Researcher: A helical leucine stands out at this site, with two nanobody side chains resting against it in the starting model. It belongs to our target, the HTH-type transcriptional regulator PuuR from Planctomycetaceae.

The target sequence is: MTTIEEKFGKIVRQLREQQGHSQEGFASLAGVHRTYMSSIERGKVQVSIHVAQKLADALGMPLSKVFAQLEKLP

The starting nanobody, numbered sequentially along its chain, is: QVQLVESGGGLVQAGGSLRLSCAVSGRISSRYFMGWFRQAPGKEREFVAGILWSSGNSYVADSAKGRFTISRDNAKNSVYLQMDSLKPEDTALYYCAALERGGGPRITSASTYDYWGQGTQVTVSS

Predicted structure:
Amino acid sequence: MTTIEEKFGKIVRQLREQQGHSQEGFASLAGVHRTYMSSIERGKVQVSIHVAQKLADALGMPLSKVFAQLEKLP
Amino acid sequence: QVQLVESGGGLVQAGGSLRLSCAVSGRISSRYFMGWFRQAPGKEREFVAGILWSSGNSYVADSAKGRFTISRDNAKNSVYLQMDSLKPEDTALYYCAALERGGGPRITSASTYDYWGQGTQVTVSS
């Protein structure tokens, strides 16, 4: 069963790639370390609401829209 | 709406420094992404650096990495581009631009930006 962390990481990665950002460049825009960004995308860490908001800001999206896409995953 | 006015351009020797300013008038949303673009004669506009207004986090093009720094000042409603170690290849008209964010826009593509300044000329002599 896919965890919530894995679903969130997958959606963030997909959105980042759709926008044409490298993982390192996106991490800089979101204000997180590149290794932490890698762990987020792979679903290896629990992400606080504060960090989720920073990622949404870097994506230029409301956090609610990010979660809406996450909820479409099996 | 938002209006952008650039300043700080000029003539400088190779290896020198300049600081460009972009004064923003009107209402800025925390969702805005502010970008600097440049255009050399006969070339397309090229992304240089950008900054997310809400956090102050930045994204710098490879050609400017390590040499240029973008920042913003909330109190002065301004964005700055500090340009160090300037090269003749940096000679261009520099534009400040603003992007209202939504799902999917590319921050390095000039066509996605909603508001533009008039530009400020930077000339780097060898």

How do they meet?

Modeller: Every structure and binding effect here is a model prediction, and none is an experimental finding. That leucine is target Leu29, contacted by nanobody Phe33 in CDR1 and Asn57 in CDR2. CDR3 reaches target His21 and Gly60, both in loops.

Researcher: What do Pro105 to Ala and Arg106 to Ser do in the nanobody's CDR3?

Modeller: This mutant is predicted to bind better and becomes the current lead. Both old residues only graze target Gln19. Ala105 makes no lasting contact, but Ser106 packs against Gln19 and hydrogen-bonds to its backbone. Nanobody Gly103 and Gly104 gain backbone hydrogen bonds to target Gly60 and Gln19 respectively, and Tyr59 reaches target His21. The loop may settle closer, though neither substitution can take sole credit.

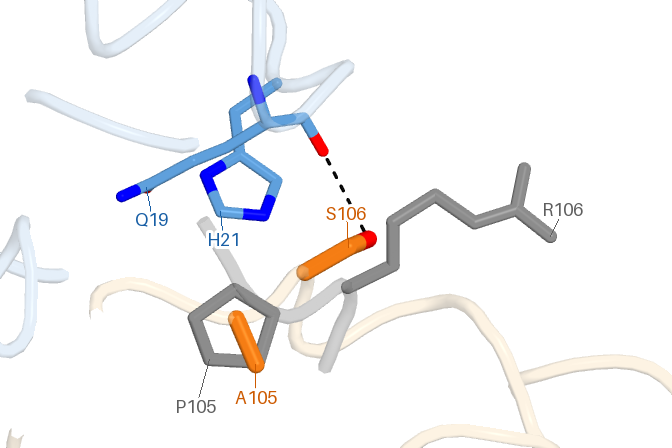
Pro105 to Ala and Arg106 to Ser near target Gln19 and His21, with old side chains gray, new ones orange and target residues blue. Each close-up shows one of several predicted models, with close polar atoms joined by dashes; only those that persist from model to model count as bonds in the text.

Researcher: And Arg101 to Gln with Gly104 to Val, in the same loop?

Modeller: That pair scores far below the current lead. Arg101 hydrogen-bonds to the backbone of target Ala58 and Leu59, while Gly104 bonds to Gln19 and Gly60. The mutant has no reliable placement. Glutamine may lack the reach, or valine may crowd the loop.

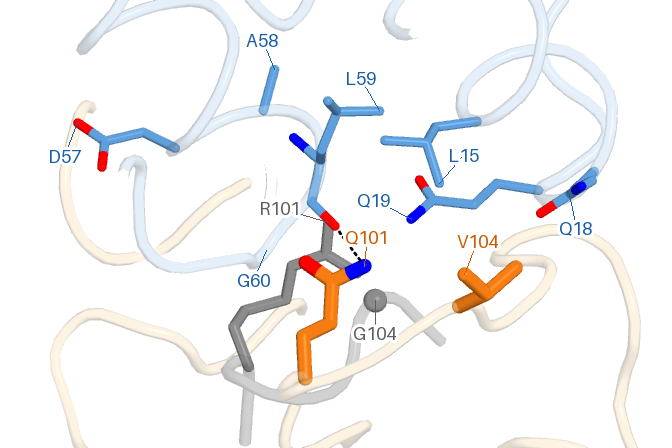
Arg101 to Gln and Gly104 to Val near target Gln19, Ala58, Leu59 and Gly60.

Researcher: How about Leu52 to Phe in CDR2?

Modeller: It is expected to be a much weaker binder. Leu52 lies against target Leu29, and with phenylalanine the model finds no convincing arrangement. A rigid ring probably fits this hydrophobic contact poorly.

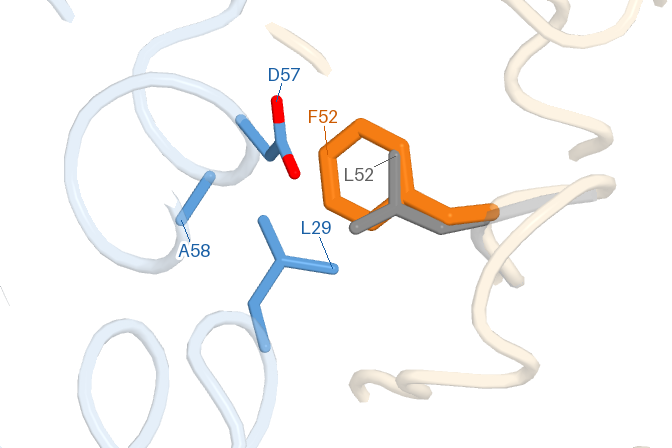
Leu52 to Phe, overlaid on the earlier pose, near target Leu29 and Asp57.

Researcher: What about Asn57 to Tyr?

Modeller: Binding becomes far less likely, by the model. Asn57 both packs against target Leu29 and hydrogen-bonds to its backbone. Tyrosine leaves the pose uncertain, plausibly because it cannot replace a short amide so near the main chain.

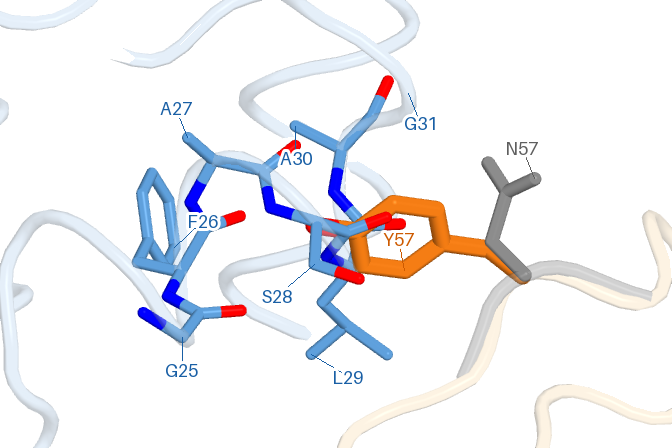
Asn57 to Tyr, overlaid on the earlier pose, near target Ser28, Leu29 and Ala30.

Researcher: In CDR1, what does Phe33 to Ile do?

Modeller: It is predicted to destabilize the complex severely. Phe33 rests on target Leu29, whereas the mutant has no dependable pose. Isoleucine is also hydrophobic, so its shape, branched next to the backbone, may be the difficulty.

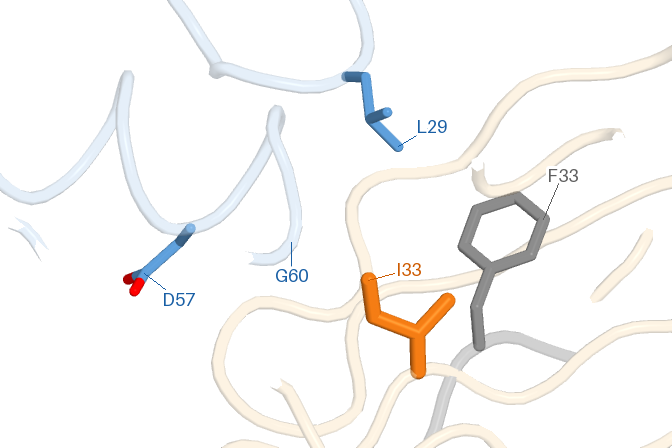
Phe33 to Ile near target Leu29, Asp57 and Gly60.

Researcher: Take Asn57 to Gln with Tyr59 to Ser, in CDR2.

Modeller: Together they score far below the current lead. Tyr59 covers target His21, Gly25 and Leu29, a surface serine is probably too small to span, and glutamine may overshoot Asn57's hydrogen bond. The model cannot position this mutant confidently.

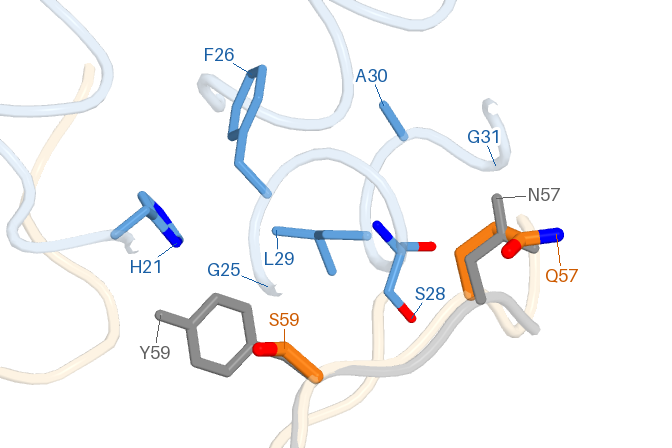
Asn57 to Gln and Tyr59 to Ser near target His21, Gly25 and Leu29.

Researcher: What of Arg31 to Asn, Leu52 to Phe and Ser106 to Arg, one in each CDR?

Modeller: The mutant is predicted to bind much worse. Arg31 has no stable target contact to lose, but Leu52 meets target Leu29 and Ser106 holds Gln19. No clear pose emerges, and Phe52 might suffice to explain that, given its effect alone.

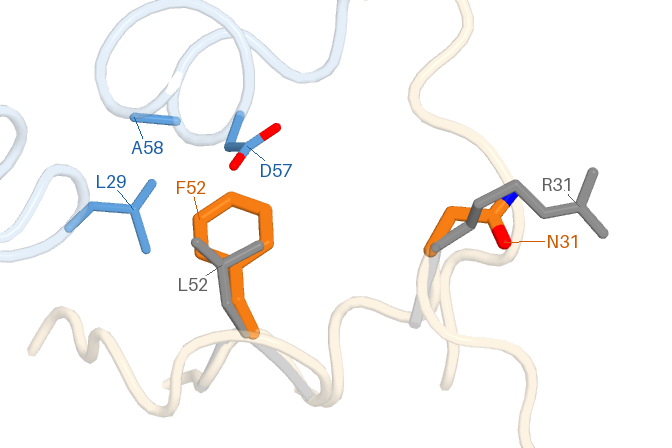
Arg31 to Asn and Leu52 to Phe, overlaid on the earlier pose, with target Leu29 and Asp57.

Researcher: And Arg101 to Gln, Ile107 to Tyr and Thr108 to Tyr in CDR3?

Modeller: A far weaker binder is expected. Ile107 packs against target His21 and bonds to it through its own backbone, while Thr108 merely brushes it. The placement turns unreliable, whether from two added rings or from losing Arg101's hydrogen bonds.

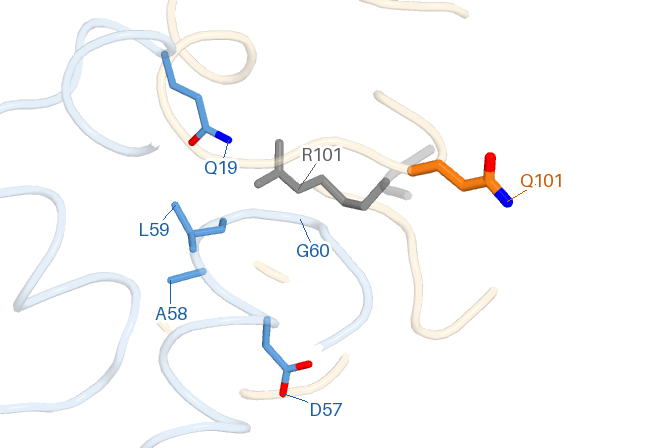
Arg101 to Gln, overlaid on the earlier pose, near target Ala58, Leu59 and Gly60.

Researcher: Does Ser58 to Leu in CDR2 matter?

Modeller: It scores about level with the current lead and is not kept. Both residues hydrogen-bond to target Ser28 through their backbone, which likely makes the side chain unimportant.

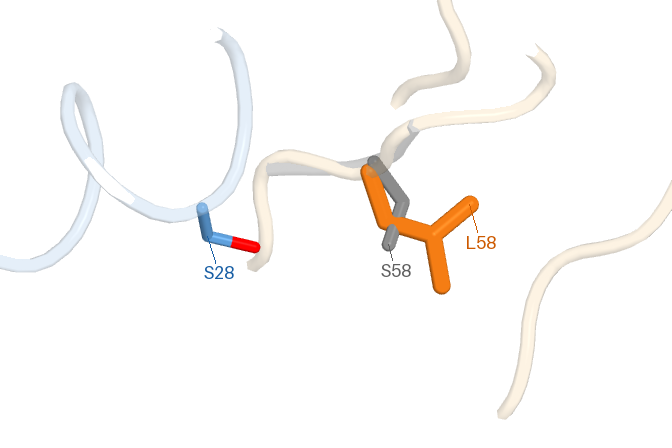
Ser58 to Leu beside target Ser28.

Researcher: What happens with Arg101 to Trp, Gly104 to Ala and Ser106 to Pro?

Modeller: By the model, this mutant is much less likely to bind. All three original CDR3 residues hydrogen-bond to the target, and no trustworthy pose remains. Tryptophan lacks arginine's multiple donors and proline lacks serine's hydroxyl, but their effects cannot be separated.

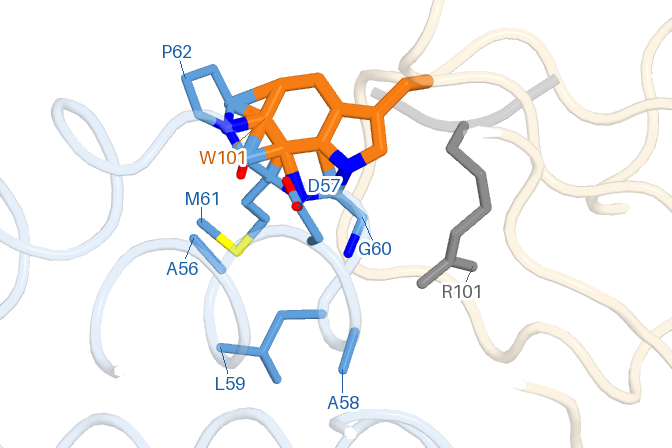
Arg101 to Trp near target Ala58, Leu59 and Gly60.

Researcher: And Arg101 to Tyr, Gly104 to Ala and Ser106 to Arg?

Modeller: These are predicted to destabilize the complex greatly. They alter the same links to target Gln19 and the stretch from Ala58 to Gly60, and the pose is unresolved. Larger side chains may keep the loop from approaching those backbones.

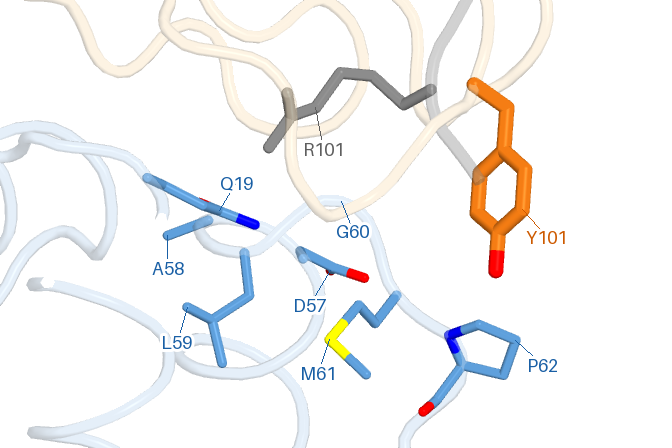
Arg101 to Tyr near target Gln19, Ala58, Leu59 and Gly60.

Researcher: How does Gly104 to Ala fare with Ile107 to Val?

Modeller: It scores far below the current lead. Gly104 bridges target Gln19 and Gly60, and Ile107 leans on His21. Small as the substitutions are, no firm pose survives. Position 104 may need glycine's flexibility, though valine could also thin the packing.

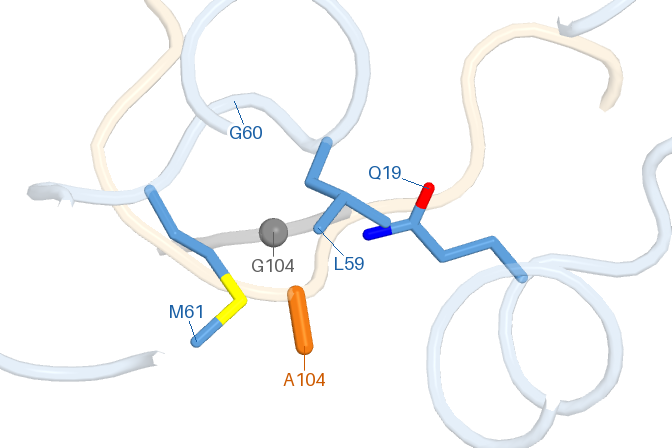
Gly104 to Ala, overlaid on the earlier pose, near target Gln19 and Gly60.

Researcher: What about Arg101 to Tyr with Ile107 to Val?

Modeller: Predicted binding is worse, though the drop is less steep. The placement is again doubtful. Tyrosine probably cannot reproduce arginine's bonds to target Ala58 and Leu59, but valine's smaller surface against His21 may contribute.

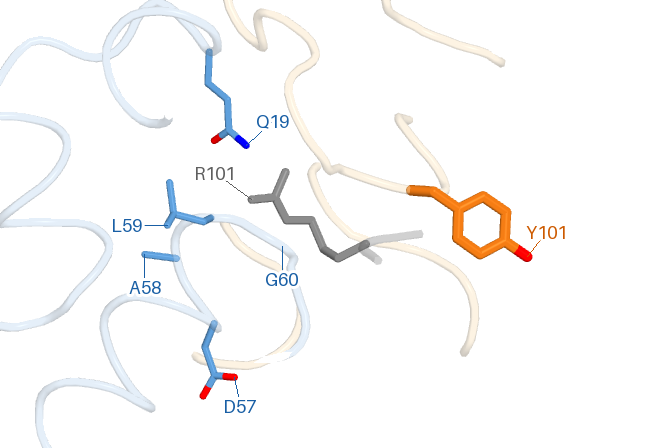
Arg101 to Tyr near target Asp57, Ala58 and Leu59.

Researcher: And Gly103 to Thr, also in CDR3?

Modeller: This mutant is expected to be a much stronger binder and becomes the current lead. Both residues make the same backbone-to-backbone hydrogen bond with target Gly60, so the contacts do not explain the gain. Threonine might restrict the loop to a suitable shape.

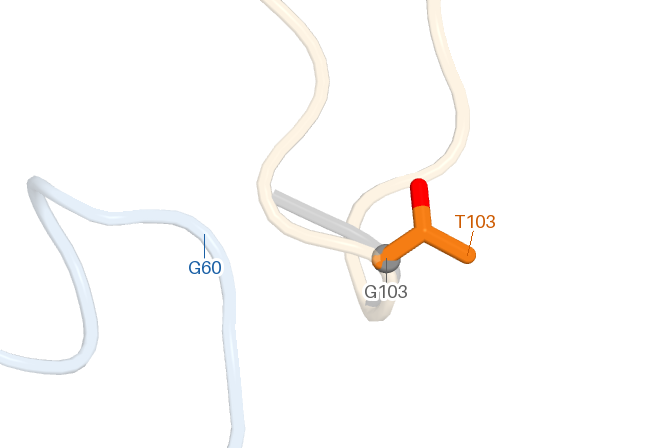
Gly103 to Thr beside target Gly60.

Researcher: What does Thr108 to Ile do?

Modeller: It scores below the current lead. Thr108 skims target Gln19, Gly20 and His21, whereas isoleucine packs against Gly20. That closer contact offers no obvious reason for the decline.

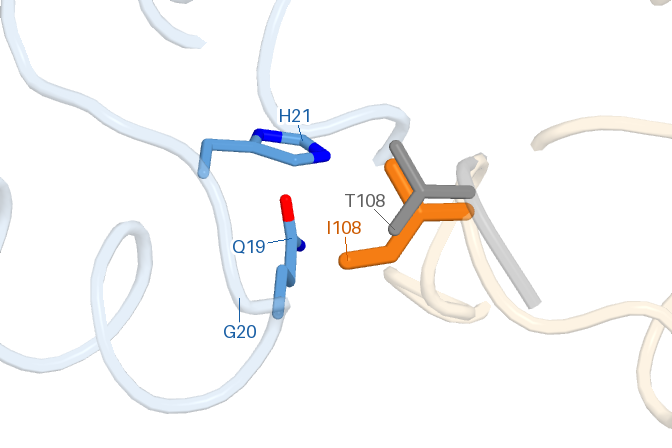
Thr108 to Ile near target Gln19, Gly20 and His21.

Researcher: How about Tyr59 to Trp in CDR2 with Ile107 to Leu in CDR3?

Modeller: The pair is predicted to bind far worse. Tryptophan keeps target His21 and Gly25 but loses Tyr59's packing on Leu29 and its hydrogen bond to the Ser22 backbone. Leu107 preserves the His21 contacts, while nanobody Ser106 stops packing against target Gln19. That points toward tryptophan without isolating it.

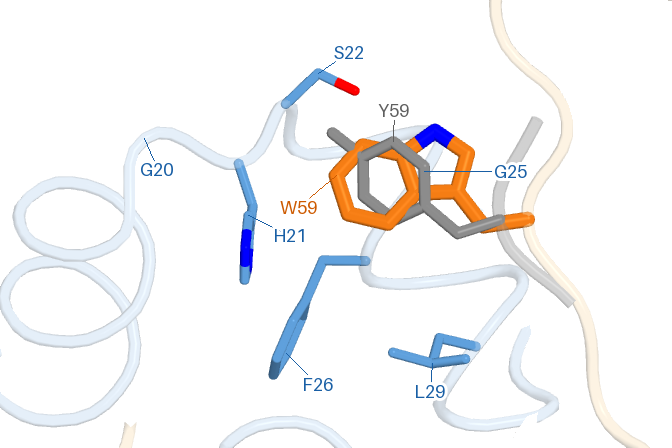
Tyr59 to Trp near target His21, Ser22, Gly25 and Leu29.

Researcher: And Ser30 to Asp in CDR1?

Modeller: Predicted binding is essentially unchanged, and serine stays. Neither residue makes a persistent target contact, so the new charge presumably has little to act on.

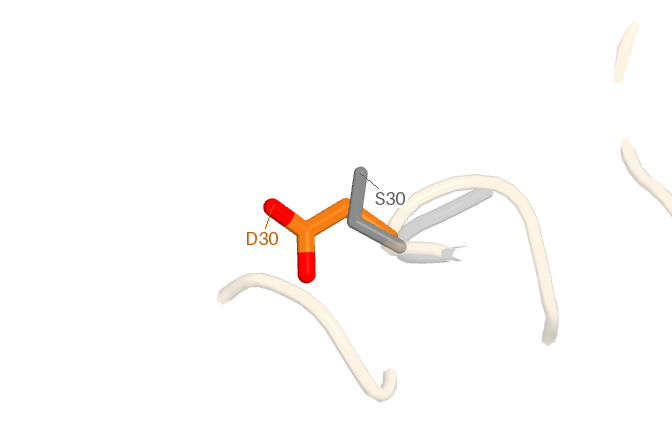
Ser30 to Asp, with no target residue close enough to be drawn.

Researcher: What about Phe33 to Leu and Met34 to Ile in CDR1, with Thr108 to Ile?

Modeller: This mutant scores above the current lead and replaces it. Leu33 touches target Leu29 more lightly than phenylalanine does, and position 34 has no steady target contact either way. Ile108 now packs against both target Gly20 and His21. Since Ile108 alone scores below threonine, the CDR1 substitutions seem to matter, perhaps by adjusting how the nanobody sits.

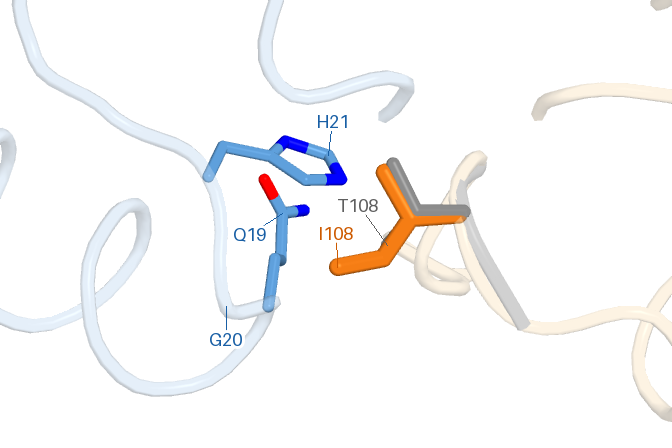
Thr108 to Ile near target Gln19, Gly20 and His21.

Researcher: Which design comes out best overall?

Modeller: That last mutant, carrying Leu33, Ile34, Thr103, Ala105, Ser106 and Ile108. It scores far above the start, with a confidently predicted interface.

Its sequence is: QVQLVESGGGLVQAGGSLRLSCAVSGRISSRYLIGWFRQAPGKEREFVAGILWSSGNSYVADSAKGRFTISRDNAKNSVYLQMDSLKPEDTALYYCAALERGTGASIISASTYDYWGQGTQVTVSS

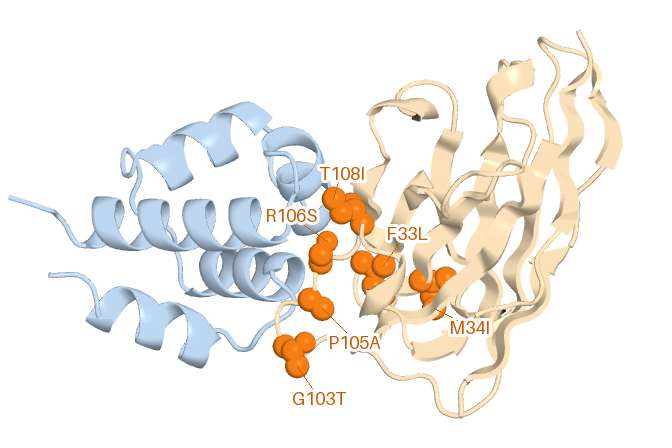
The final complex, target pale blue and nanobody pale orange, with side chains that differ from the start as orange spheres.

Researcher: So what does this target want from a binder?

Modeller: The predictions favor a close fit around target Leu29, from Leu52, the short amide of Asn57, and Tyr59, which also spans target His21, Gly25 and Phe26. In the final model, framework Lys65 adds a salt bridge to target Glu24.

They also favor a CDR3 that hydrogen-bonds to exposed target backbone. Arg101 reaches Ala58 and Leu59, the main chain of Gly102, Thr103 and Gly104 meets Gly60, and the small Ser106 holds Gln19. Aliphatic Ile107 packs on target His21, while Ile108 is favored only alongside the CDR1 substitutions.

Nanobody positions 30 and 58 appear tolerant. The predictions argue against phenylalanine at 52, tyrosine at 57 and isoleucine at 33. They also discourage replacing Tyr59, Arg101, Gly104 or Ile107, though that evidence comes only from combined substitutions.